The starting design was a 114-residue nanobody directed against quinol monooxygenase from Tsukamurella, resting against two helices, a loop and a strand of the enzyme. All structures and binding outcomes described here were computed rather than measured. Numbering is sequential along each chain.

Target sequence: MTVLVSAVVKPTAEGRAAVREAIATALPLVRQEPGCISYDAAENESEFFFIEQWASPEALKAHSSSPAFTAMVQAIGELLQEPLQVRTGLAL

Starting nanobody: QVQLVESGGGLVQAEGSLRLSCLVSGDISSTFYVGWYRQAPGKQREFVARINLFGVTKYADSVRGRFTISKDNSKKTLYLQMGSLQPEDTAVYYCRLGLSRRYWGQGTQVTVSS

This is the structural model for those sequences.
Amino acid sequence: MTVLVSAVVKPTAEGRAAVREAIATALPLVRQEPGCISYDAAENESEFFFIEQWASPEALKAHSSSPAFTAMVQAIGELLQEPLQVRTGLAL
Amino acid sequence: QVQLVESGGGLVQAEGSLRLSCLVSGDISSTFYVGWYRQAPGKQREFVARINLFGVTKYADSVRGRFTISKDNSKKTLYLQMGSLQPEDTAVYYCRLGLSRRYWGQGTQVTVSS
Repeated sequence: MTVLVSAVVKPTAEGRAAVREAIATALPLVRQEPGCISYDAAENESEFFFIEQWASPEALKAHSSSPAFTAMVQAIGELLQEPLQVRTGLAL
Repeated sequence: QVQLVESGGGLVQAEGSLRLSCLVSGDISSTFYVGWYRQAPGKQREFVARINLFGVTKYADSVRGRFTISKDNSKKTLYLQMGSLQPEDTAVYYCRLGLSRRYWGQGTQVTVSS
């Protein structure tokens, strides 16, 4: 059951460059994870956002503790203005 | 805008149990991480436990096996069940939303006597 995901990352002004680097490092690694159909991130003037597809809820849950994801989270640590927001849903 | 209010602290004897609650004034169903930290007198605030959107938990080594984090999105409440309490667990306990520095509660005092 394909799962669609959107996520929003709002860095502090001081942390924006480090967050961009952490995301850029993670993208090719996460794309290789089991069940990752697509994993894309974009940046605009205020935030980064992700658009993702996962083959199953189980694949998404495994991703949420994967080495690549965990390393990204550690790198962005205290650099966010707002808590990381994630929405998920089963594909219609 | 978002407020976090901890409760459930108090004085308890060693080997006792407490359950802390954290009521959040906003919706937490999309917040990826929620967690607990503590600060003992004269020490820096330290990580205790967190839970992600999918229920995956992480605990500090000093509390693993004794503490359990949970949340109830419909009640906008985060919980910390603390068992086998020791004097070293004495601290102010804070709940926190995510990786942001902004969203901390005021703290609740836990005091464990021998």

In CDR1, binder Ser30 and Phe32 formed backbone hydrogen bonds with target Val86 and Leu84. CDR2 covered the helix bearing target Leu60, Lys61 and Ser64, while CDR3 lay along the loop containing target Glu78 and Glu82. Each mutant was compared with the parent sequence, meaning the best design up to that point.

## Mutant 1: S30E/G98I/Y103F

Binder Ser30 bonded to target Val86 through its backbone, Gly98 grazed target Pro83, and Tyr103 lay against target Glu82 and Pro83, hydrogen-bonding to the former. Predicted affinity increased, and this mutant became the parent sequence. Glu30 added a salt bridge to target Arg87, Ile98 remained peripheral, and Phe103 kept the packing without the hydrogen bond. CDR3 also gained hydrogen bonds to the backbone of target Leu80 and Gln81. The new charge pair plausibly helped, although no substitution was tested alone.

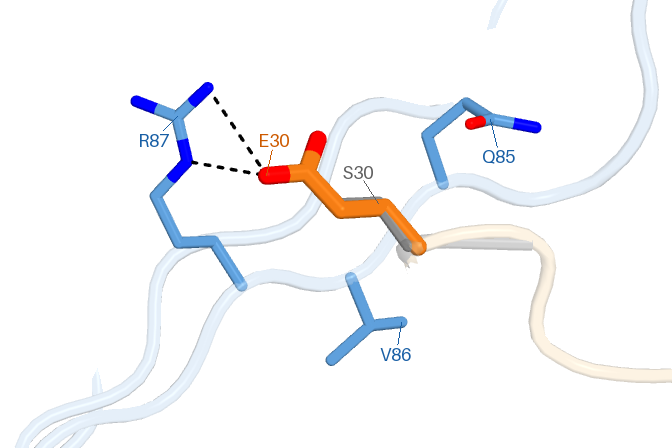
S30E near target Gln85, Val86 and Arg87, with the old side chain gray, the new one orange and target residues blue. Only one of the repeated predictions is pictured each time, with dashes for its possible hydrogen bonds; the text goes by what most predictions agree on, which may be fewer bonds.

## Mutant 2: T31Y/L99F/S100Y

Binder Thr31 hydrogen-bonded to target Gln85, and Ser100 to the backbone of target Leu80 and Gln81. Binder Leu99 nestled against target Val73, Leu80 and Leu84, sharing a backbone bond with Leu80. The mutant scored far below the parent sequence in silico. Phe99 touched only target Val73 and Gly77, and the hydrogen bonds to Gln85 and Leu80 disappeared. The three rings may have been too bulky to preserve the fit.

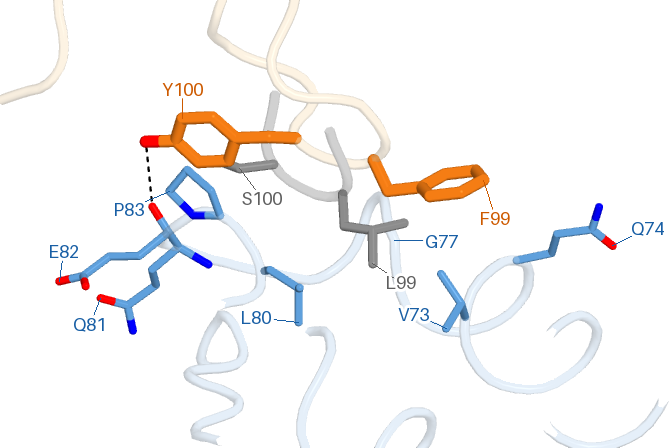
L99F and S100Y with target Val73, Gly77 and Leu80 to Pro83.

## Mutant 3: R101S

Binder Arg101 formed a salt bridge with target Glu78. Predicted binding was essentially unchanged, and the parent sequence was retained. Ser101 only brushed target Glu78 and Leu80, suggesting that the bridge contributed little, as is common for charge pairs exposed to water.

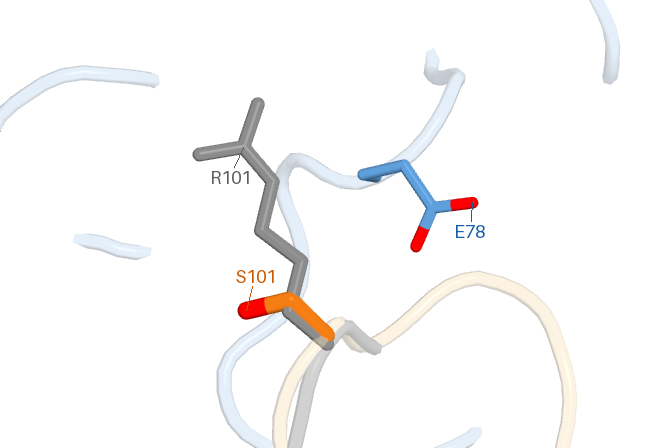
R101S beside target Glu78.

## Mutant 4: T31L/V56Y/L99Y

These substitutions replaced binder Thr31, bonded to target Gln85; Val56, against target Lys61; and Leu99, in the hydrophobic patch at target Val73, Leu80 and Leu84. Predicted affinity decreased sharply. No reliable binding mode emerged, so the cause could not be assigned.

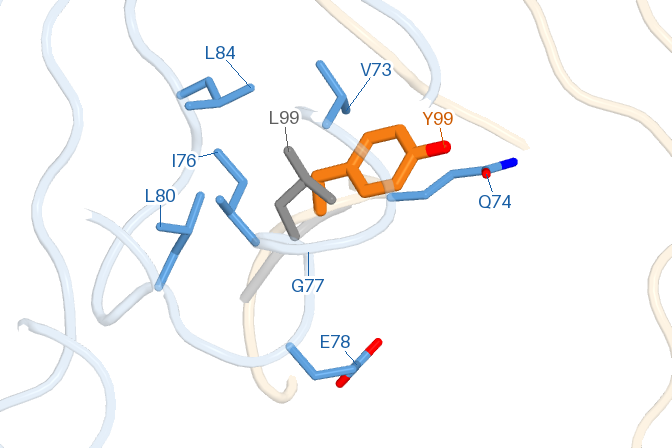
L99Y among target Val73, Ile76, Leu80 and Leu84.

## Mutant 5: L99E

Here binder Leu99, which touched target Val73, Leu80 and Leu84, was changed alone. The mutant underperformed severely in silico. Glu99 reached only target Val73 and Gly77, and binder Arg96 lost its salt bridge to target Glu78. A carboxylate probably suited neither the nonpolar patch nor the acidic loop beside it.

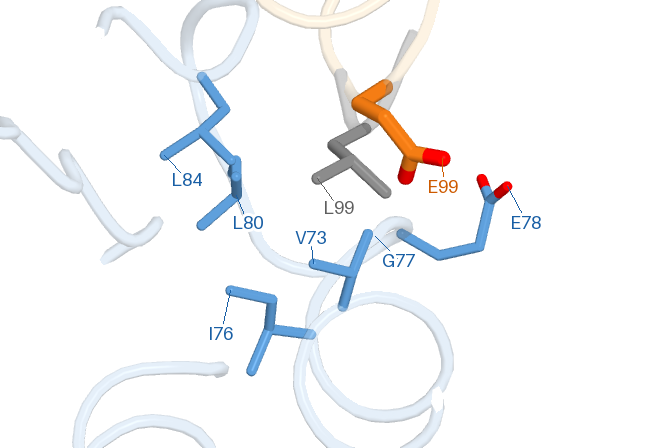
L99E with target Val73, Glu78, Leu80 and Leu84.

## Mutant 6: N52F

Binder Asn52 hydrogen-bonded to target Ser64. Predicted binding was greatly reduced, and the complex could not be modelled with confidence. Phenylalanine cannot make that side-chain bond, and its ring may also have crowded the helix.

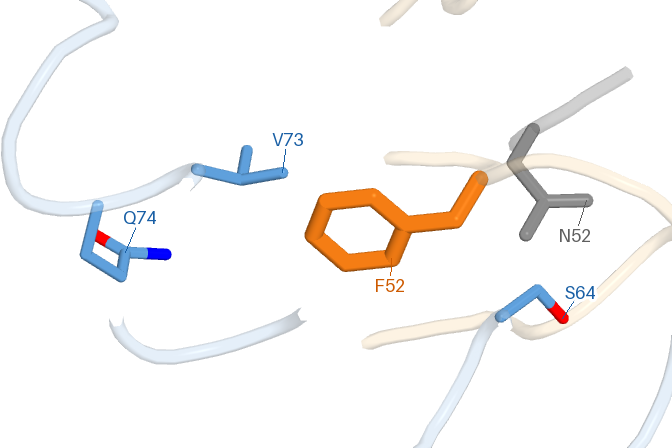
N52F near target Ser64, Val73 and Gln74.

## Mutant 7: I98L

Binder Ile98 made only glancing contact with target Pro83 and Leu84. The mutant outperformed the parent sequence in silico and replaced it. Leu98 was equally peripheral, so the contacts did not explain the gain. Removing a branch next to the backbone may have eased the conformation of CDR3.

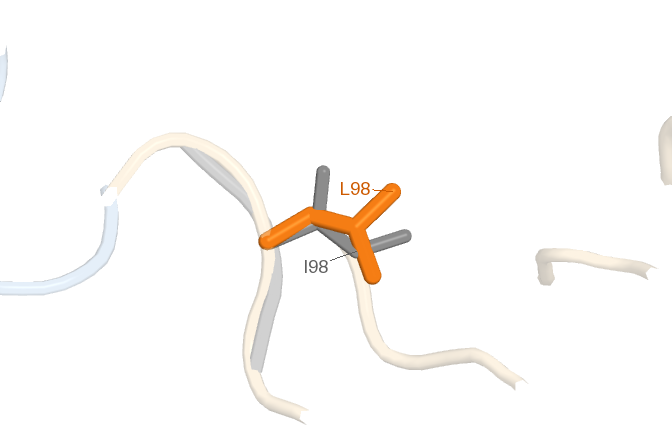
I98L, with no target residue close enough to be drawn.

## Mutant 8: L53I/F54M/L99F

Binder Leu53 touched target Val86, Phe54 spanned target Leu60, Lys61, Ser64 and Thr88, and Leu99 occupied its hydrophobic patch. Together, the substitutions were expected to reduce affinity substantially. Ile53 kept its contact, but Met54 no longer reached target Thr88, and Phe99 again lost target Leu80 and Leu84. That recurring loss implicated position 99 without isolating it.

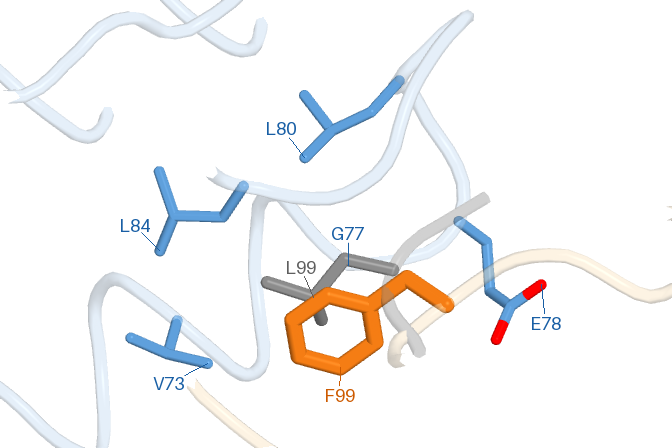
L99F with target Val73, Gly77, Leu80 and Leu84.

## Mutant 9: L99V

This substitution shortened binder Leu99, which bridged target Val73, Leu80 and Leu84, by one carbon. Predicted affinity decreased steeply. Val99 retained only its packing with target Leu80, although binder Leu98 gained a backbone bond to target Leu84. Hydrophobicity alone was apparently insufficient without leucine's reach and shape.

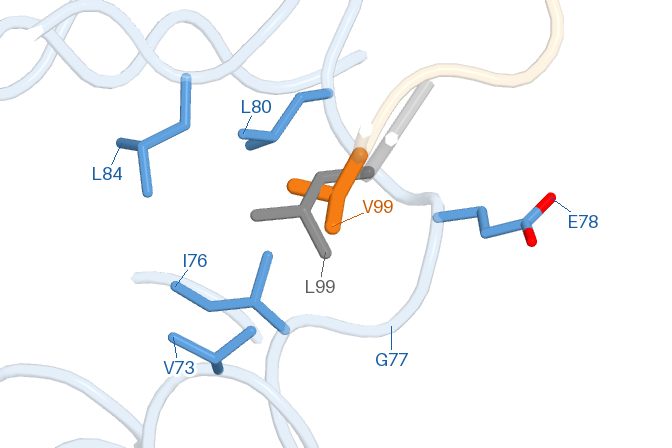
L99V facing target Val73, Leu80 and Leu84.

## Mutant 10: F54Y

The ring of binder Phe54 lay across target Leu60, Lys61, Ser64 and Thr88. In silico, the mutant scored about level with the parent sequence and was not carried forward. Tyr54 kept these contacts and added a hydrogen bond to target Thr88, while binder Phe32 lost touch with target Ser64. The new bond may merely have offset the cost of removing water from the hydroxyl.

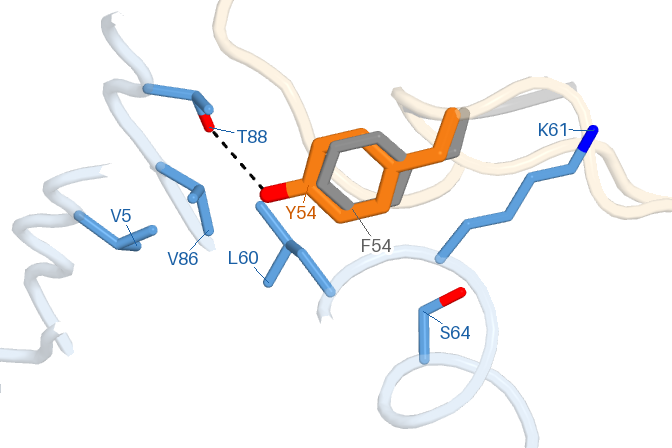
F54Y with target Leu60, Lys61, Ser64 and Thr88.

## Mutant 11: N52T/L97W/F103L

Binder Asn52 bonded to target Ser64, Leu97 leaned on target Pro83, and Phe103 covered target Glu82 and Pro83. Predicted binding was strongly reduced, with no dependable placement of the nanobody. Either altered packing around the proline or loss of the asparagine could have been responsible.

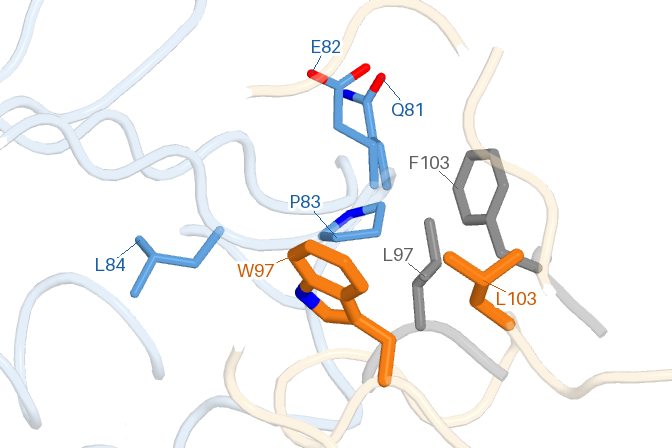
F103L and L97W beside target Gln81 to Leu84.

## Mutant 12: F103D

Binder Phe103 rested against target Glu82 and Pro83. The mutant scored far below the parent sequence computationally. Asp103 made no persistent contact, and binder Arg102 lost its salt bridge to target Glu82. The substitution likely exchanged useful ring packing for repulsion between two acids.

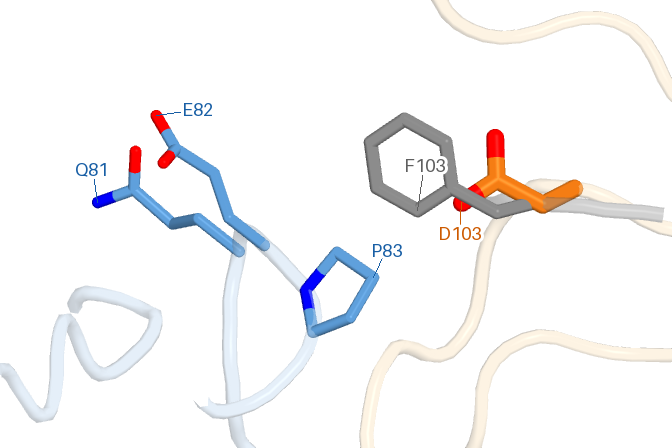
F103D near target Gln81, Glu82 and Pro83.

## Mutant 13: T31I/F32A/L99G

Binder Thr31 bonded to target Gln85, Phe32 sat among target Ser64, Phe69, Leu84 and Val86, and Leu99 met the neighbouring hydrophobic patch. Predicted affinity decreased drastically, and the binding mode became uncertain. Stripping two large nonpolar side chains probably removed much of the interface core.

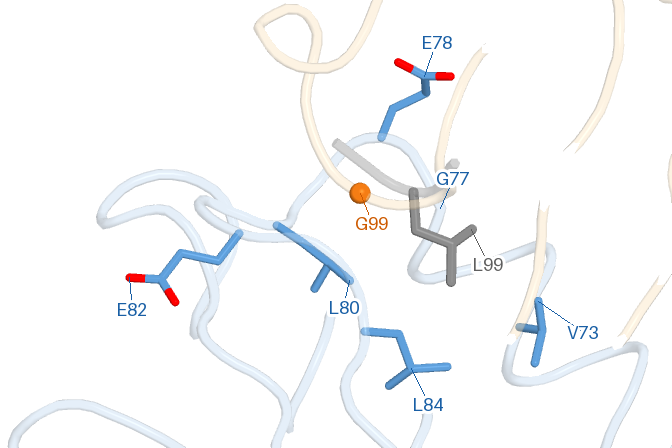
L99G with target Val73, Leu80 and Leu84.

## Mutant 14: E30W/Y33I/R96N

Binder Glu30 paired with target Arg87, Tyr33 touched target Val73, and Arg96 paired with target Glu78. This combination underperformed by a wide margin in silico. Trp30 lay against target Val86 and Arg87 without a salt bridge, Ile33 and Asn96 held no stable contacts, and binder Leu99 parted from target Leu80. These losses probably added up, though their individual shares were unresolved.

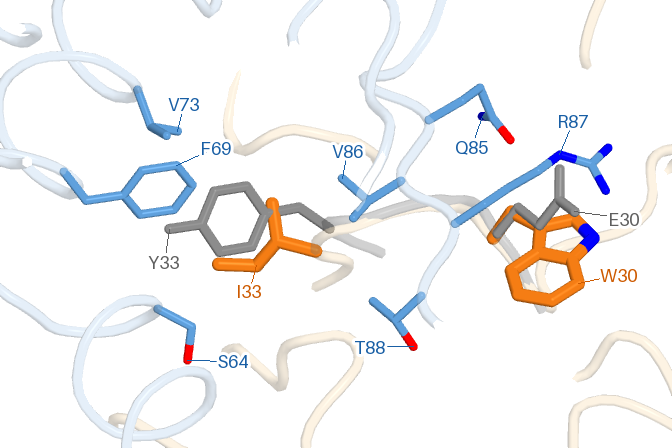
E30W and Y33I with target Phe69, Val73, Val86 and Arg87.

## Mutant 15: F54D/L99N/R101Y

Binder Phe54 covered the helix at target Leu60, Leu99 contacted target Val73, Leu80 and Leu84, and Arg101 paired with target Glu78. Predicted binding was heavily reduced, and no trustworthy complex was obtained. Placing polar groups at two largely hydrophobic contacts was a plausible cause.

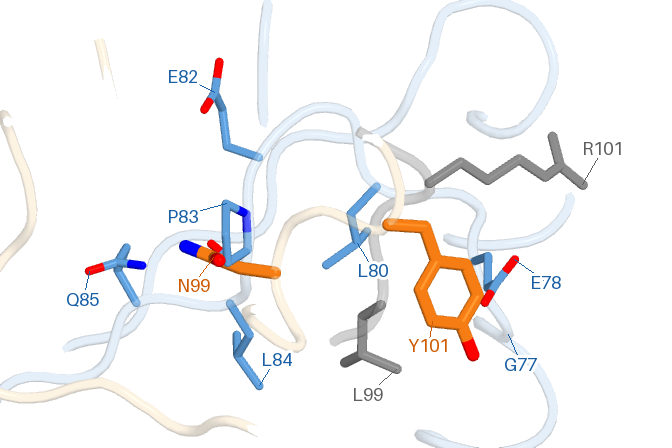
L99N and R101Y, laid onto the parent sequence's pose, with target Glu78, Leu80, Glu82 and Leu84.

## Mutant 16: F32I

Binder Phe32 contacted target Ser64, Phe69, Leu84 and Val86, with a backbone bond to Leu84. The substitution was expected to reduce affinity greatly. Ile32 kept the three hydrophobic partners but lost Ser64 and the backbone bond, and binder Thr31 no longer bonded to target Gln85. The ring probably both filled this site and held CDR1 against the strand.

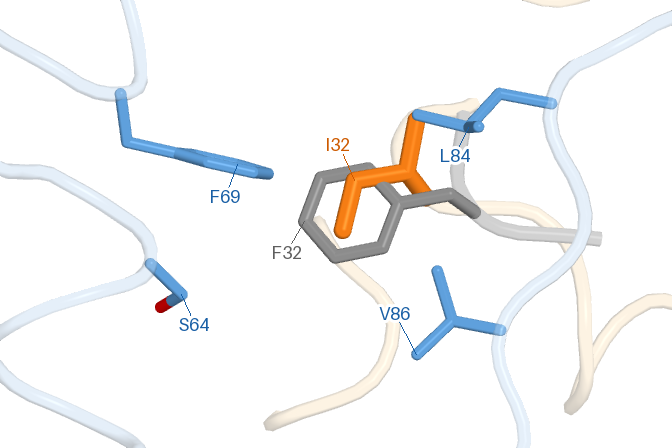
F32I among target Ser64, Phe69, Leu84 and Val86.

## Final design and interface preferences

The best design overall was mutant 7, which carried S30E/G98L/Y103F relative to the start. It had higher predicted affinity than the starting nanobody and a confidently modelled interface.

Final sequence: QVQLVESGGGLVQAEGSLRLSCLVSGDISETFYVGWYRQAPGKQREFVARINLFGVTKYADSVRGRFTISKDNSKKTLYLQMGSLQPEDTAVYYCRLLLSRRFWGQGTQVTVSS

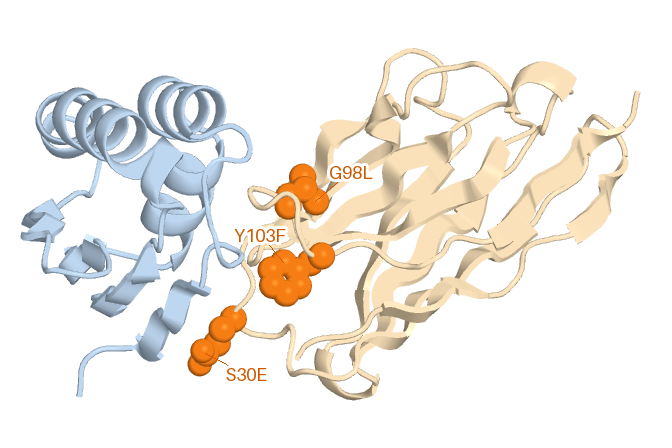
The final complex, with the target pale blue, the binder pale orange and side chains that differ from the start as orange spheres.

The predictions favored two closely fitted hydrophobic anchors on the binder: Phe32 against target Phe69, Leu84 and Val86, and Leu99 against target Val73, Leu80 and Leu84. Even conservative substitutions at these positions were costly. Around them, the models favored a ring at binder position 103 over target Pro83, Asn52 beside target Ser64, and leucine over isoleucine at binder position 98. Phenylalanine and tyrosine served about equally at binder position 54. Glu30 opposite target Arg87 appeared useful, though it was never isolated, whereas binder Arg101 was dispensable. The predictions argued against acids at binder positions 99 and 103, a bulky ring at 52, and changes that loosened the backbone hydrogen bonds to target Leu80 and Leu84.